Residue replacements in a nanobody against ThiS

The target is the sulfur carrier protein ThiS from Actinomycetes: MTVSSASGSPAAGSPVPIGVTVNGTDHEFADSLTVRELLERLELPCQGVALAVDGAVFPKSRWDEPVGRGWQIDVLTAVQGG

The starting nanobody, numbered sequentially along its chain, is: EVQLQASGGGLVQAGGSLRLSCAASGSISGIYIAAWYRQSPGKERELVAKSHNGKTYYADSVKGRFTISNDAAKNTVDLQMNSLKPEDTAVYYCNALYLYEAGGDLSASTVWGQGTQVTVSS

In silico complex, binder last:
């Protein structure tokens, strides 16, 4: 537990927001969050979807890991014939 | 348990054409990312062509000569290679990120195909 959210500002200034893309759309977050939390904040389903990060599979077992800066996230659904 | 079967390699004269095909076996819901790589002796495997989310990527050395395509009905990824040069001689490998249903949910996995030799004679 860090003592301070009082701007916990490092001497160097404010923390850089975490920026990612989700299906080609930019998103920024002020605080660290997990992949599962990202889906929840964006109101995306957690069932019937798979994830890829930077073109590689990101399995559901890793969805409680923190989102990395600069990730390009694809939310994948089953192909429905076209 | 999903396998990629690559085929279509062979010997061809410079200026000729070949079509490589890579077919997924097993029960899948589709191929989302597909790629072809190649490796010459003594060199690292290099990306040749990639299909991702409706967009295609090509190495500079093959642009305008190679075309990657994805046939969702057959779950295949093809590489049409035209105007072949001796420098294109290599073992070609396909790679796919595919979707499948497991445990009532959707999952994704990647798989590599076996290599197929392409030899271009002058």
């Amino acid at each position: 537990m860090t003592v301070s959210s009082a701007s916990g500002s490092p001497a160097a200034g404010s923390p850089v927001p975490i920026g990612v893309t989700v299906n080609g759309t930019d998103h920024e977050f002020a605080d660290s969050l997990t992949v599962r939390e990202l889906l929840e904040r964006l109101e995306l389903p957690c069932q019937g979807v798979a994830l890829a990060v930077d073109g590689a599979v990101f399995p559901k077992s890793r969805w409680d890991e923190p989102v990395g800066r600069g990730w390009q996230i694809d939310v994948l659904t089953a192909v429905q014939g076209g | 348990e999903v396998q990629l079967q690559a085929s279509g390699g062979g010997l061809v004269q410079a200026g000729g054409s070949l079509r490589l095909s890579c077919a997924a076996s097993g029960s899948i819901s589709g191929i989302y990312i597909a790629a072809w790589y190649r490796q010459s002796p003594g060199k690292e495997r290099e990306l040749v062509a990639k299909s991702h989310n409706g967009k295609t990527y090509y190495a500079d050395s093959v642009k305008g000569r190679f075309t990657i395509s994805n046939d969702a009905a057959k779950n295949t990824v093809d590489l049409q290679m035209n105007s072949l040069k001796p420098e294109d001689t290599a073992v070609y490998y396909c790679n796919a990120l595919y979707l499948y249903e497991a445990g009532g949910d959707l999952s994704a996995s990647t798989v590599w195909g076996q290599g197929t030799q392409v030899t271009v004679s002058s």

All structures and binding effects here are model predictions and may differ from what experiments would show.

The first variant is Y32F+L106D. Binder Y32, in CDR1, rests against target strand residues D74 and L76, while L106, in CDR3, lies across target G48, V49, A50, T77 and A78. In silico, affinity declines relative to the starting design, which remains the incumbent. The variant cannot be placed reliably. Aspartate probably suits this largely nonpolar patch poorly, though the lost tyrosine hydroxyl may also matter.

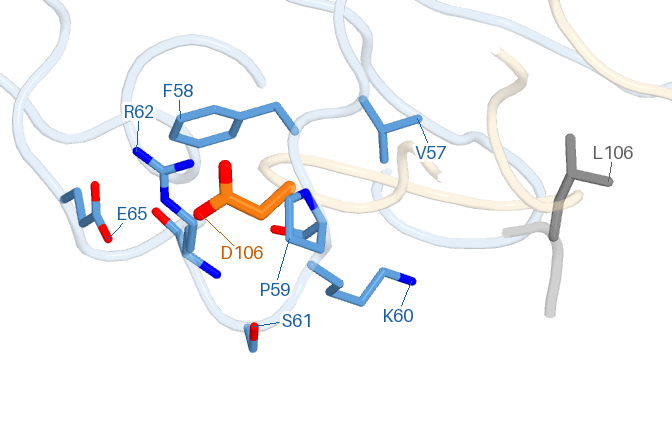
L106D laid onto the earlier pose near target V57, F58, P59 and K60, with the old side chain gray, the new one orange and target residues blue. The close-ups each come from a single predicted structure, whose polar contacts are dashed; the text goes by what most predictions agree on, which may be fewer bonds.

D105N+L106V alters neighboring CDR3 positions. Binder D105 touches target Q47, hydrogen-bonds to the G48 backbone and forms a salt bridge with K60. Binding is predicted to weaken, and the incumbent stays. The pose is uncertain, but neutralizing the aspartate and shortening the leucine could each cost contact.

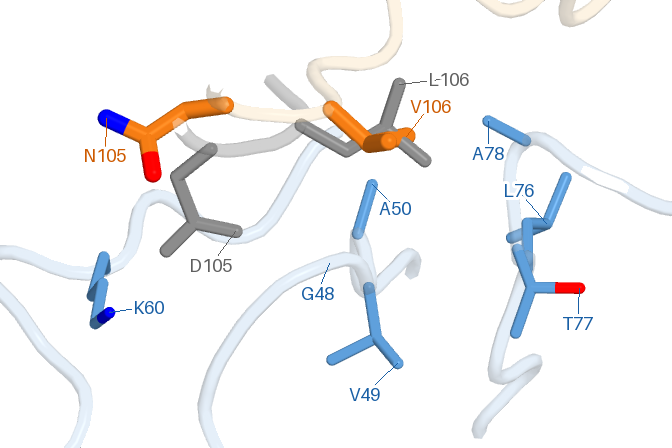
D105N+L106V with target G48, V49, A50 and K60.

S107E+S109D replaces CDR3 serines that only graze target A50 and V57, respectively. Under this pair, predicted affinity moves upward, and the variant becomes the incumbent. Binder E107 brushes target A50 and K60, D109 still grazes V57, and Y32 gains a hydrogen bond to target D74. Negative charge near K60 may help, although no new salt bridge appears and neither replacement is tested alone.

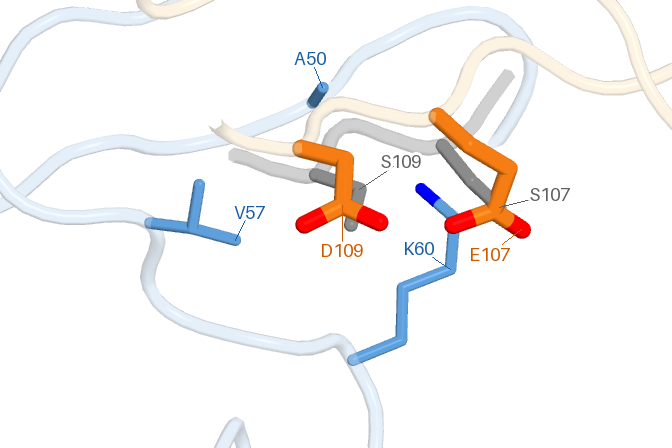
S107E+S109D with target A50, V57 and K60.

In L106R+T110V, the outgoing leucine covers target G48, V49, T77 and A78, and the threonine lightly touches V57. Introduced into the incumbent, the pair sharply loosens modelled binding and is dropped. No dependable pose emerges. A long, charged arginine on the nonpolar patch is the likelier cause.

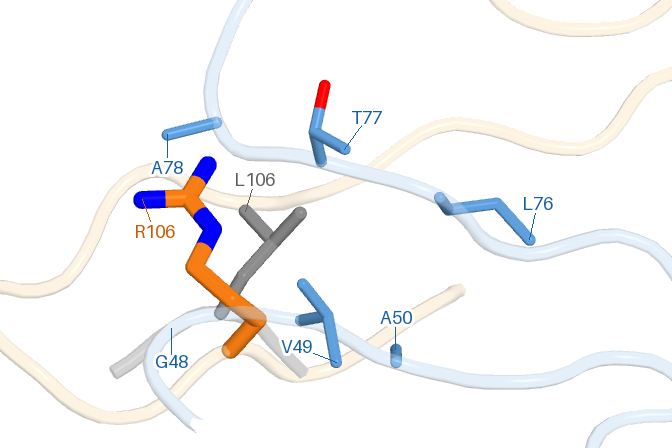
L106R with target G48, V49, T77 and A78.

L106P+D109N changes the same leucine and the aspartate at the edge of target V57. Computed affinity falls below that of the incumbent, which is retained. The binding mode is unresolved. Proline may constrain CDR3 while covering less surface, and the lost charge could contribute.

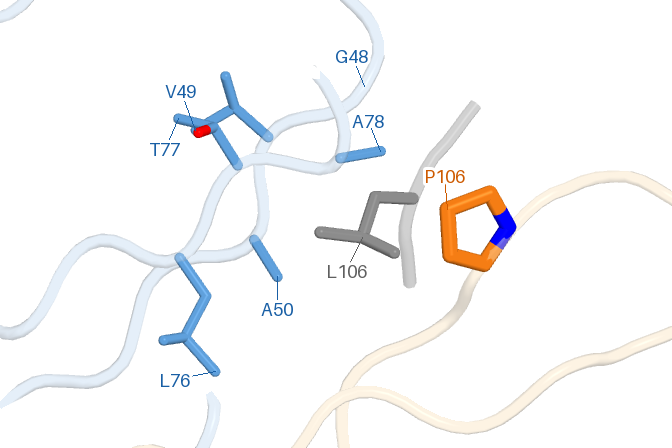
L106P with target G48, V49, T77 and A78.

D105Q+A108W replaces the binder's link to target G48 and K60 and an alanine that sits against target V57. The prediction is much weaker binding, so neither replacement is kept. Without a reliable pose the cause is open, but tryptophan may be too bulky beside V57, and glutamine gives up the salt bridge.

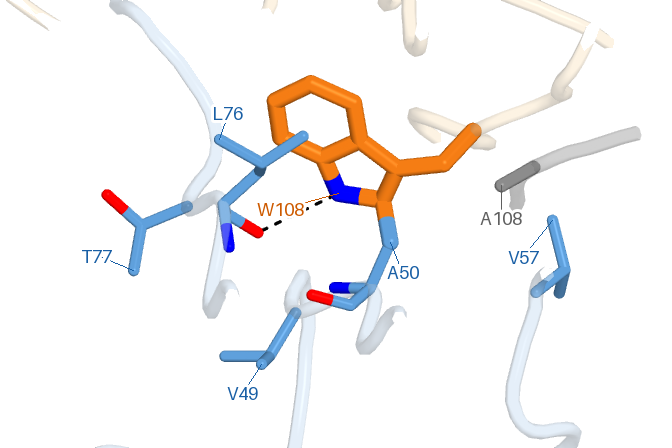
A108W with target A50, V57 and L76.

In Y32H+L106A, the outgoing tyrosine contacts target L76 and hydrogen-bonds to D74, and the leucine spans the G48 and T77 loops. Expected affinity moves downward, leaving the incumbent in place. The pose shifts: binder H32 touches target L76 and hydrogen-bonds to the T77 backbone, while A106 reaches only G48 and V49. Binder I33 moves from target G55 to D74, binder K50 forms a salt bridge with D74, and binder L99 meets T77. These gains apparently fail to offset the coverage lost with the smaller side chains.

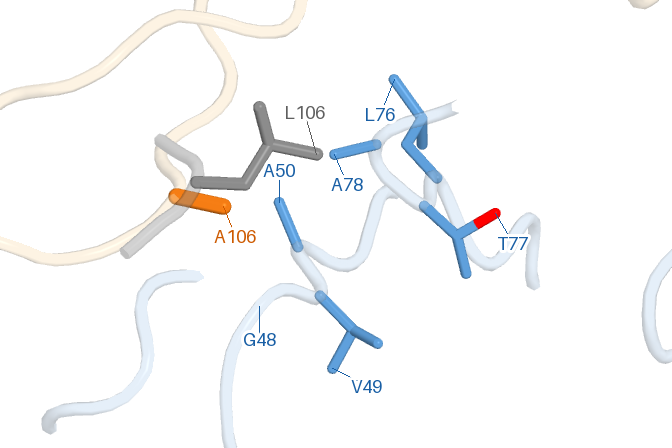
L106A with target G48, V49, T77 and A78.

L97K+L106I changes two CDR3 leucines, the first lying against target A56 and V57 and the second against the G48 and T77 loops. The pair greatly loosens predicted binding and is discarded. Its placement is uncertain. Lysine probably fits the nonpolar contact badly, and the earlier branching of isoleucine may be a further cost.

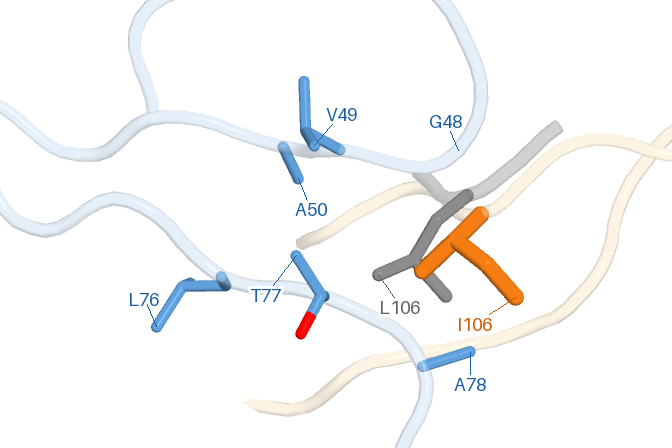
L106I with target G48, V49, T77 and A78.

I33Y+D109F puts aromatic rings in place of binder I33, which rests on target G55 from CDR1, and D109, which skirts V57. In silico, affinity drops, and the incumbent stands. The model settles on no clear pose. Tyrosine may crowd the close approach to glycine, or the acidic residue may be missed.

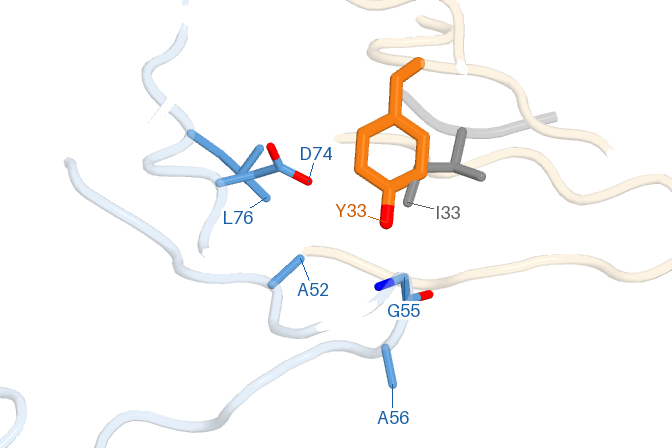
I33Y with target A52, G55, A56 and D74.

S29L+E107V replaces a CDR1 serine with no steady target contact and the glutamate near target A50 and K60. Predicted binding is essentially unchanged, and the incumbent is kept. Binder L29 also finds no steady partner, and V107 grazes only A50. The glutamate's light contact with K60 therefore seems dispensable here.

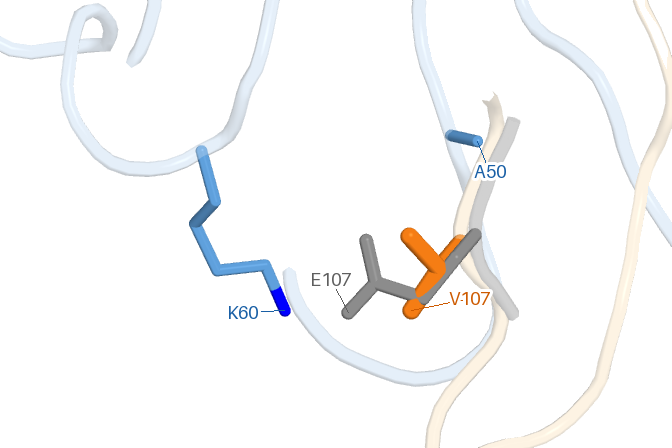
E107V with target A50 and K60.

Y32S+N53H changes the tyrosine on target D74 and L76 and a CDR2 asparagine that brushes target N23, G24 and D74. Modelled affinity decreases, and the variant is set aside. No trustworthy pose results. Serine would leave much of the ring's surface uncovered, though histidine may share responsibility.

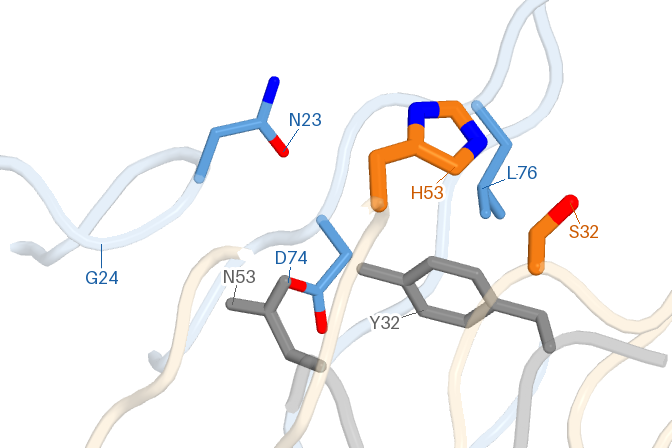
Y32S+N53H with target N23, G24, D74 and L76.

H52T+L97P replaces binder H52, which hydrogen-bonds to target D74 from CDR2, and the leucine on A56 and V57. Together they loosen predicted binding severely, so the incumbent remains. The complex is poorly defined. Threonine may not reach D74, and proline could distort the base of CDR3.

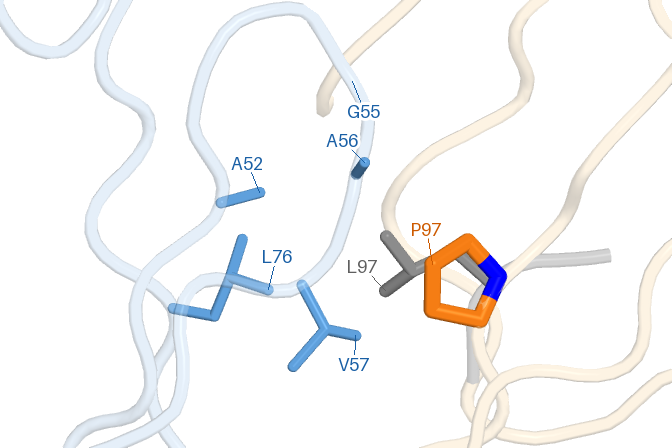
L97P with target G55, A56 and V57.

N53L+L106Y alters the asparagine near target D74 and the leucine across G48, V49, T77 and A78. Computed affinity is on par with the incumbent, which is not displaced. Binder L53 settles against D74, while Y106 keeps G48 and A78. Binder Y32 trades D74 for a hydrogen bond to the target T77 backbone, and L99 also meets T77. Gains and losses appear to balance, suggesting that position 106 can accept a large aromatic residue, at least alongside L53.

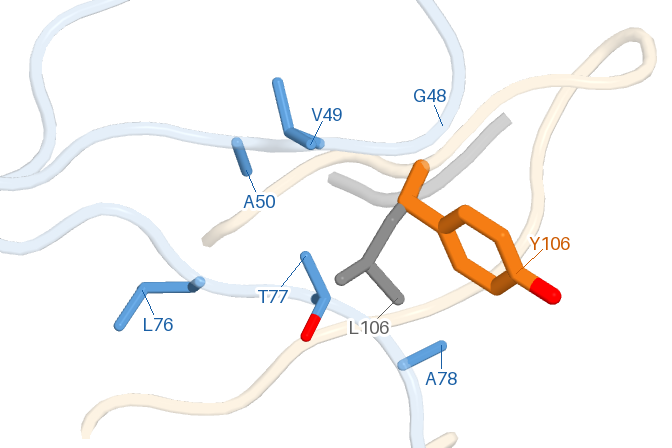
L106Y with target G48, V49, T77 and A78.

S29V+D105W replaces the unengaged CDR1 serine and the aspartate bonded to target G48 and K60. Binding is predicted to improve, making this the new incumbent. Binder V29 meets target A78, and W105 lies against C46, Q47 and K60. Binder L106 gains a backbone-to-backbone hydrogen bond with target Q47 and E107 presses against K60, although Y32 loses its hydrogen bond to D74. The broad indole may repay the lost salt bridge in a way the amides at 105 could not, but V29 may share the credit.

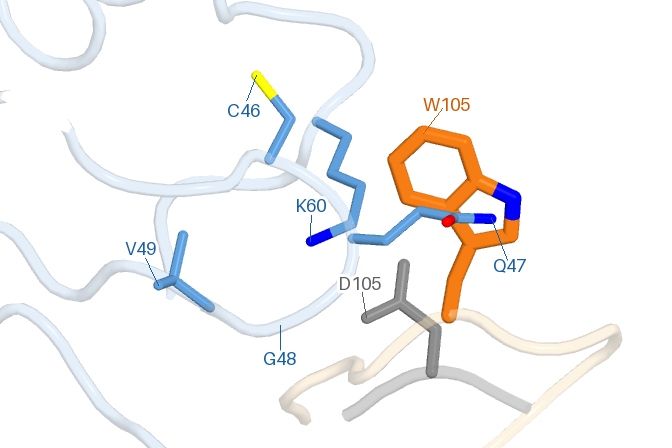
D105W with target C46, Q47 and K60.

In Y32W+L97D, the outgoing binder residues rest on target D74 and L76 and on V57, respectively. Expected affinity moves far downward, and both replacements are rejected. The pose is unreliable. Burying a carboxylate against valine is probably costly, and tryptophan may not fit the tyrosine's space.

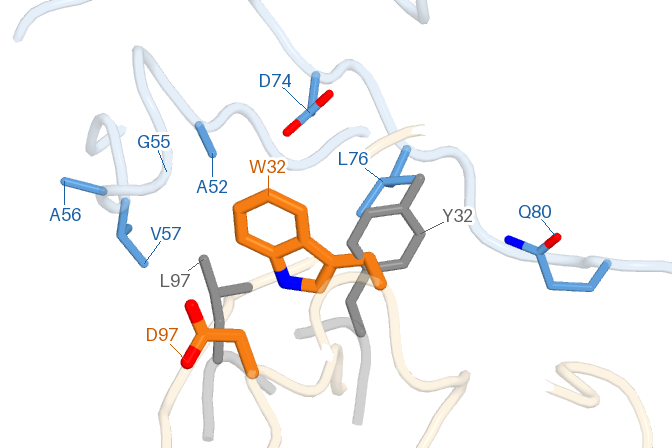
Y32W+L97D with target A56, V57, D74 and L76.

I33Q+D109Y changes the isoleucine on target G55 and the aspartate beside V57. The pair markedly loosens modelled binding and is not carried forward. No firm placement is found. Glutamine makes a nonpolar contact polar, while tyrosine removes a charge and adds bulk.

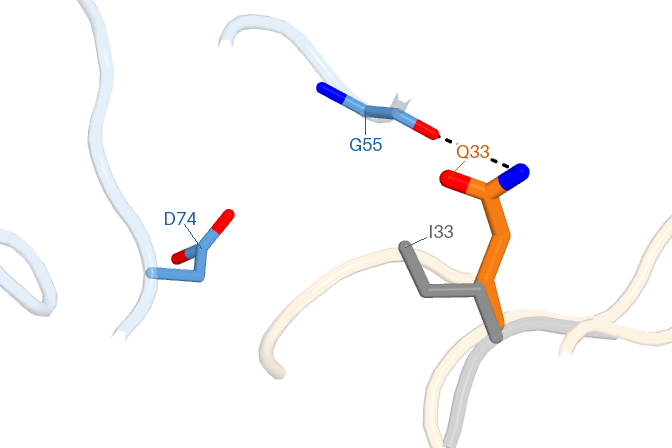
I33Q with target G55 and D74.

I33N+D109Y revisits those contacts with target G55 and V57 using a shorter amide. In silico, affinity again falls far below the incumbent's, and nothing is kept. The pose remains undefined. Because both variants contain D109Y, they cannot separate a need for isoleucine from a penalty for tyrosine.

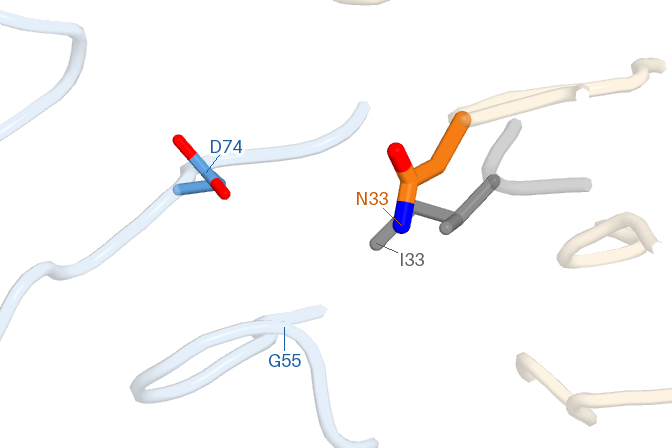
I33N with target G55 and D74.

L97S+E107R replaces the leucine on target V57 and the glutamate against K60. Predicted binding is greatly weakened, and the incumbent holds. With no credible pose, two explanations remain: serine sheds nonpolar contact, and arginine brings positive charge toward the target lysine.

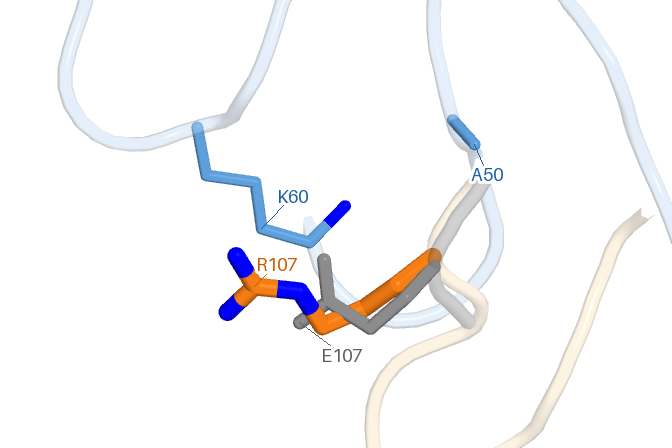
E107R laid onto the earlier pose with target A50 and K60.

G30R+A108L enlarges a CDR1 glycine lacking steady target contact and the alanine on target V57. Under this pair, computed affinity rises, and the variant becomes the incumbent. Binder R30 hydrogen-bonds to the backbone of target T77 and A78 and lies against Q80, while L108 spans target A52, V57 and L76. Binder Y32 adds target A52 and regains its hydrogen bond to D74, and L97 recovers A56. Leucine plausibly fills space that alanine leaves empty and tryptophan might overfill, though the arginine could matter as much.

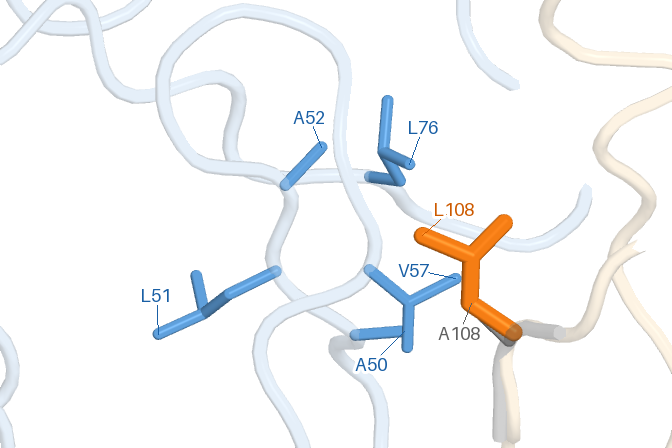
A108L with target A52, V57 and L76.

The best design carries S29V+G30R+D105W+S107E+A108L+S109D. It is predicted to bind far better than the starting nanobody, with a confidently modelled interface, and its sequence is: EVQLQASGGGLVQAGGSLRLSCAASGSIVRIYIAAWYRQSPGKERELVAKSHNGKTYYADSVKGRFTISNDAAKNTVDLQMNSLKPEDTAVYYCNALYLYEAGGWLELDTVWGQGTQVTVSS

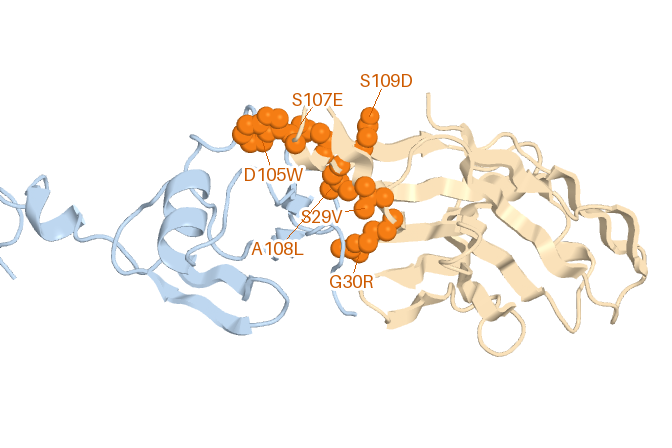
The final complex, with the target pale blue, the binder pale orange and side chains that differ from the start as orange spheres.

The predictions favor a binder that covers the target's nonpolar surface with well-sized side chains. Leucines at binder 97, 99 and 108 cover target A52, A56, V57 and L76, isoleucine at 33 meets G55, and leucine at 106 spans G48 to A50, T77 and A78. Target D74 takes hydrogen bonds from binder Y32, H52 and N53. Around this core, the favored design places tryptophan at 105 against target C46, Q47 and K60, valine at 29 against A78, and arginine at 30 along the T77 and A78 backbone. Acidic residues at 107 and 109 are favored as a pair, although valine appears tolerated at 107.

The predictions argue against charged, small polar or proline residues at 97, charged or smaller residues or isoleucine at 106, tryptophan at 108 and arginine at 107. They also disfavor the tested replacements of Y32, I33, H52 and D109. Every variant changes two positions, so these preferences are inferences about individual residues from paired results.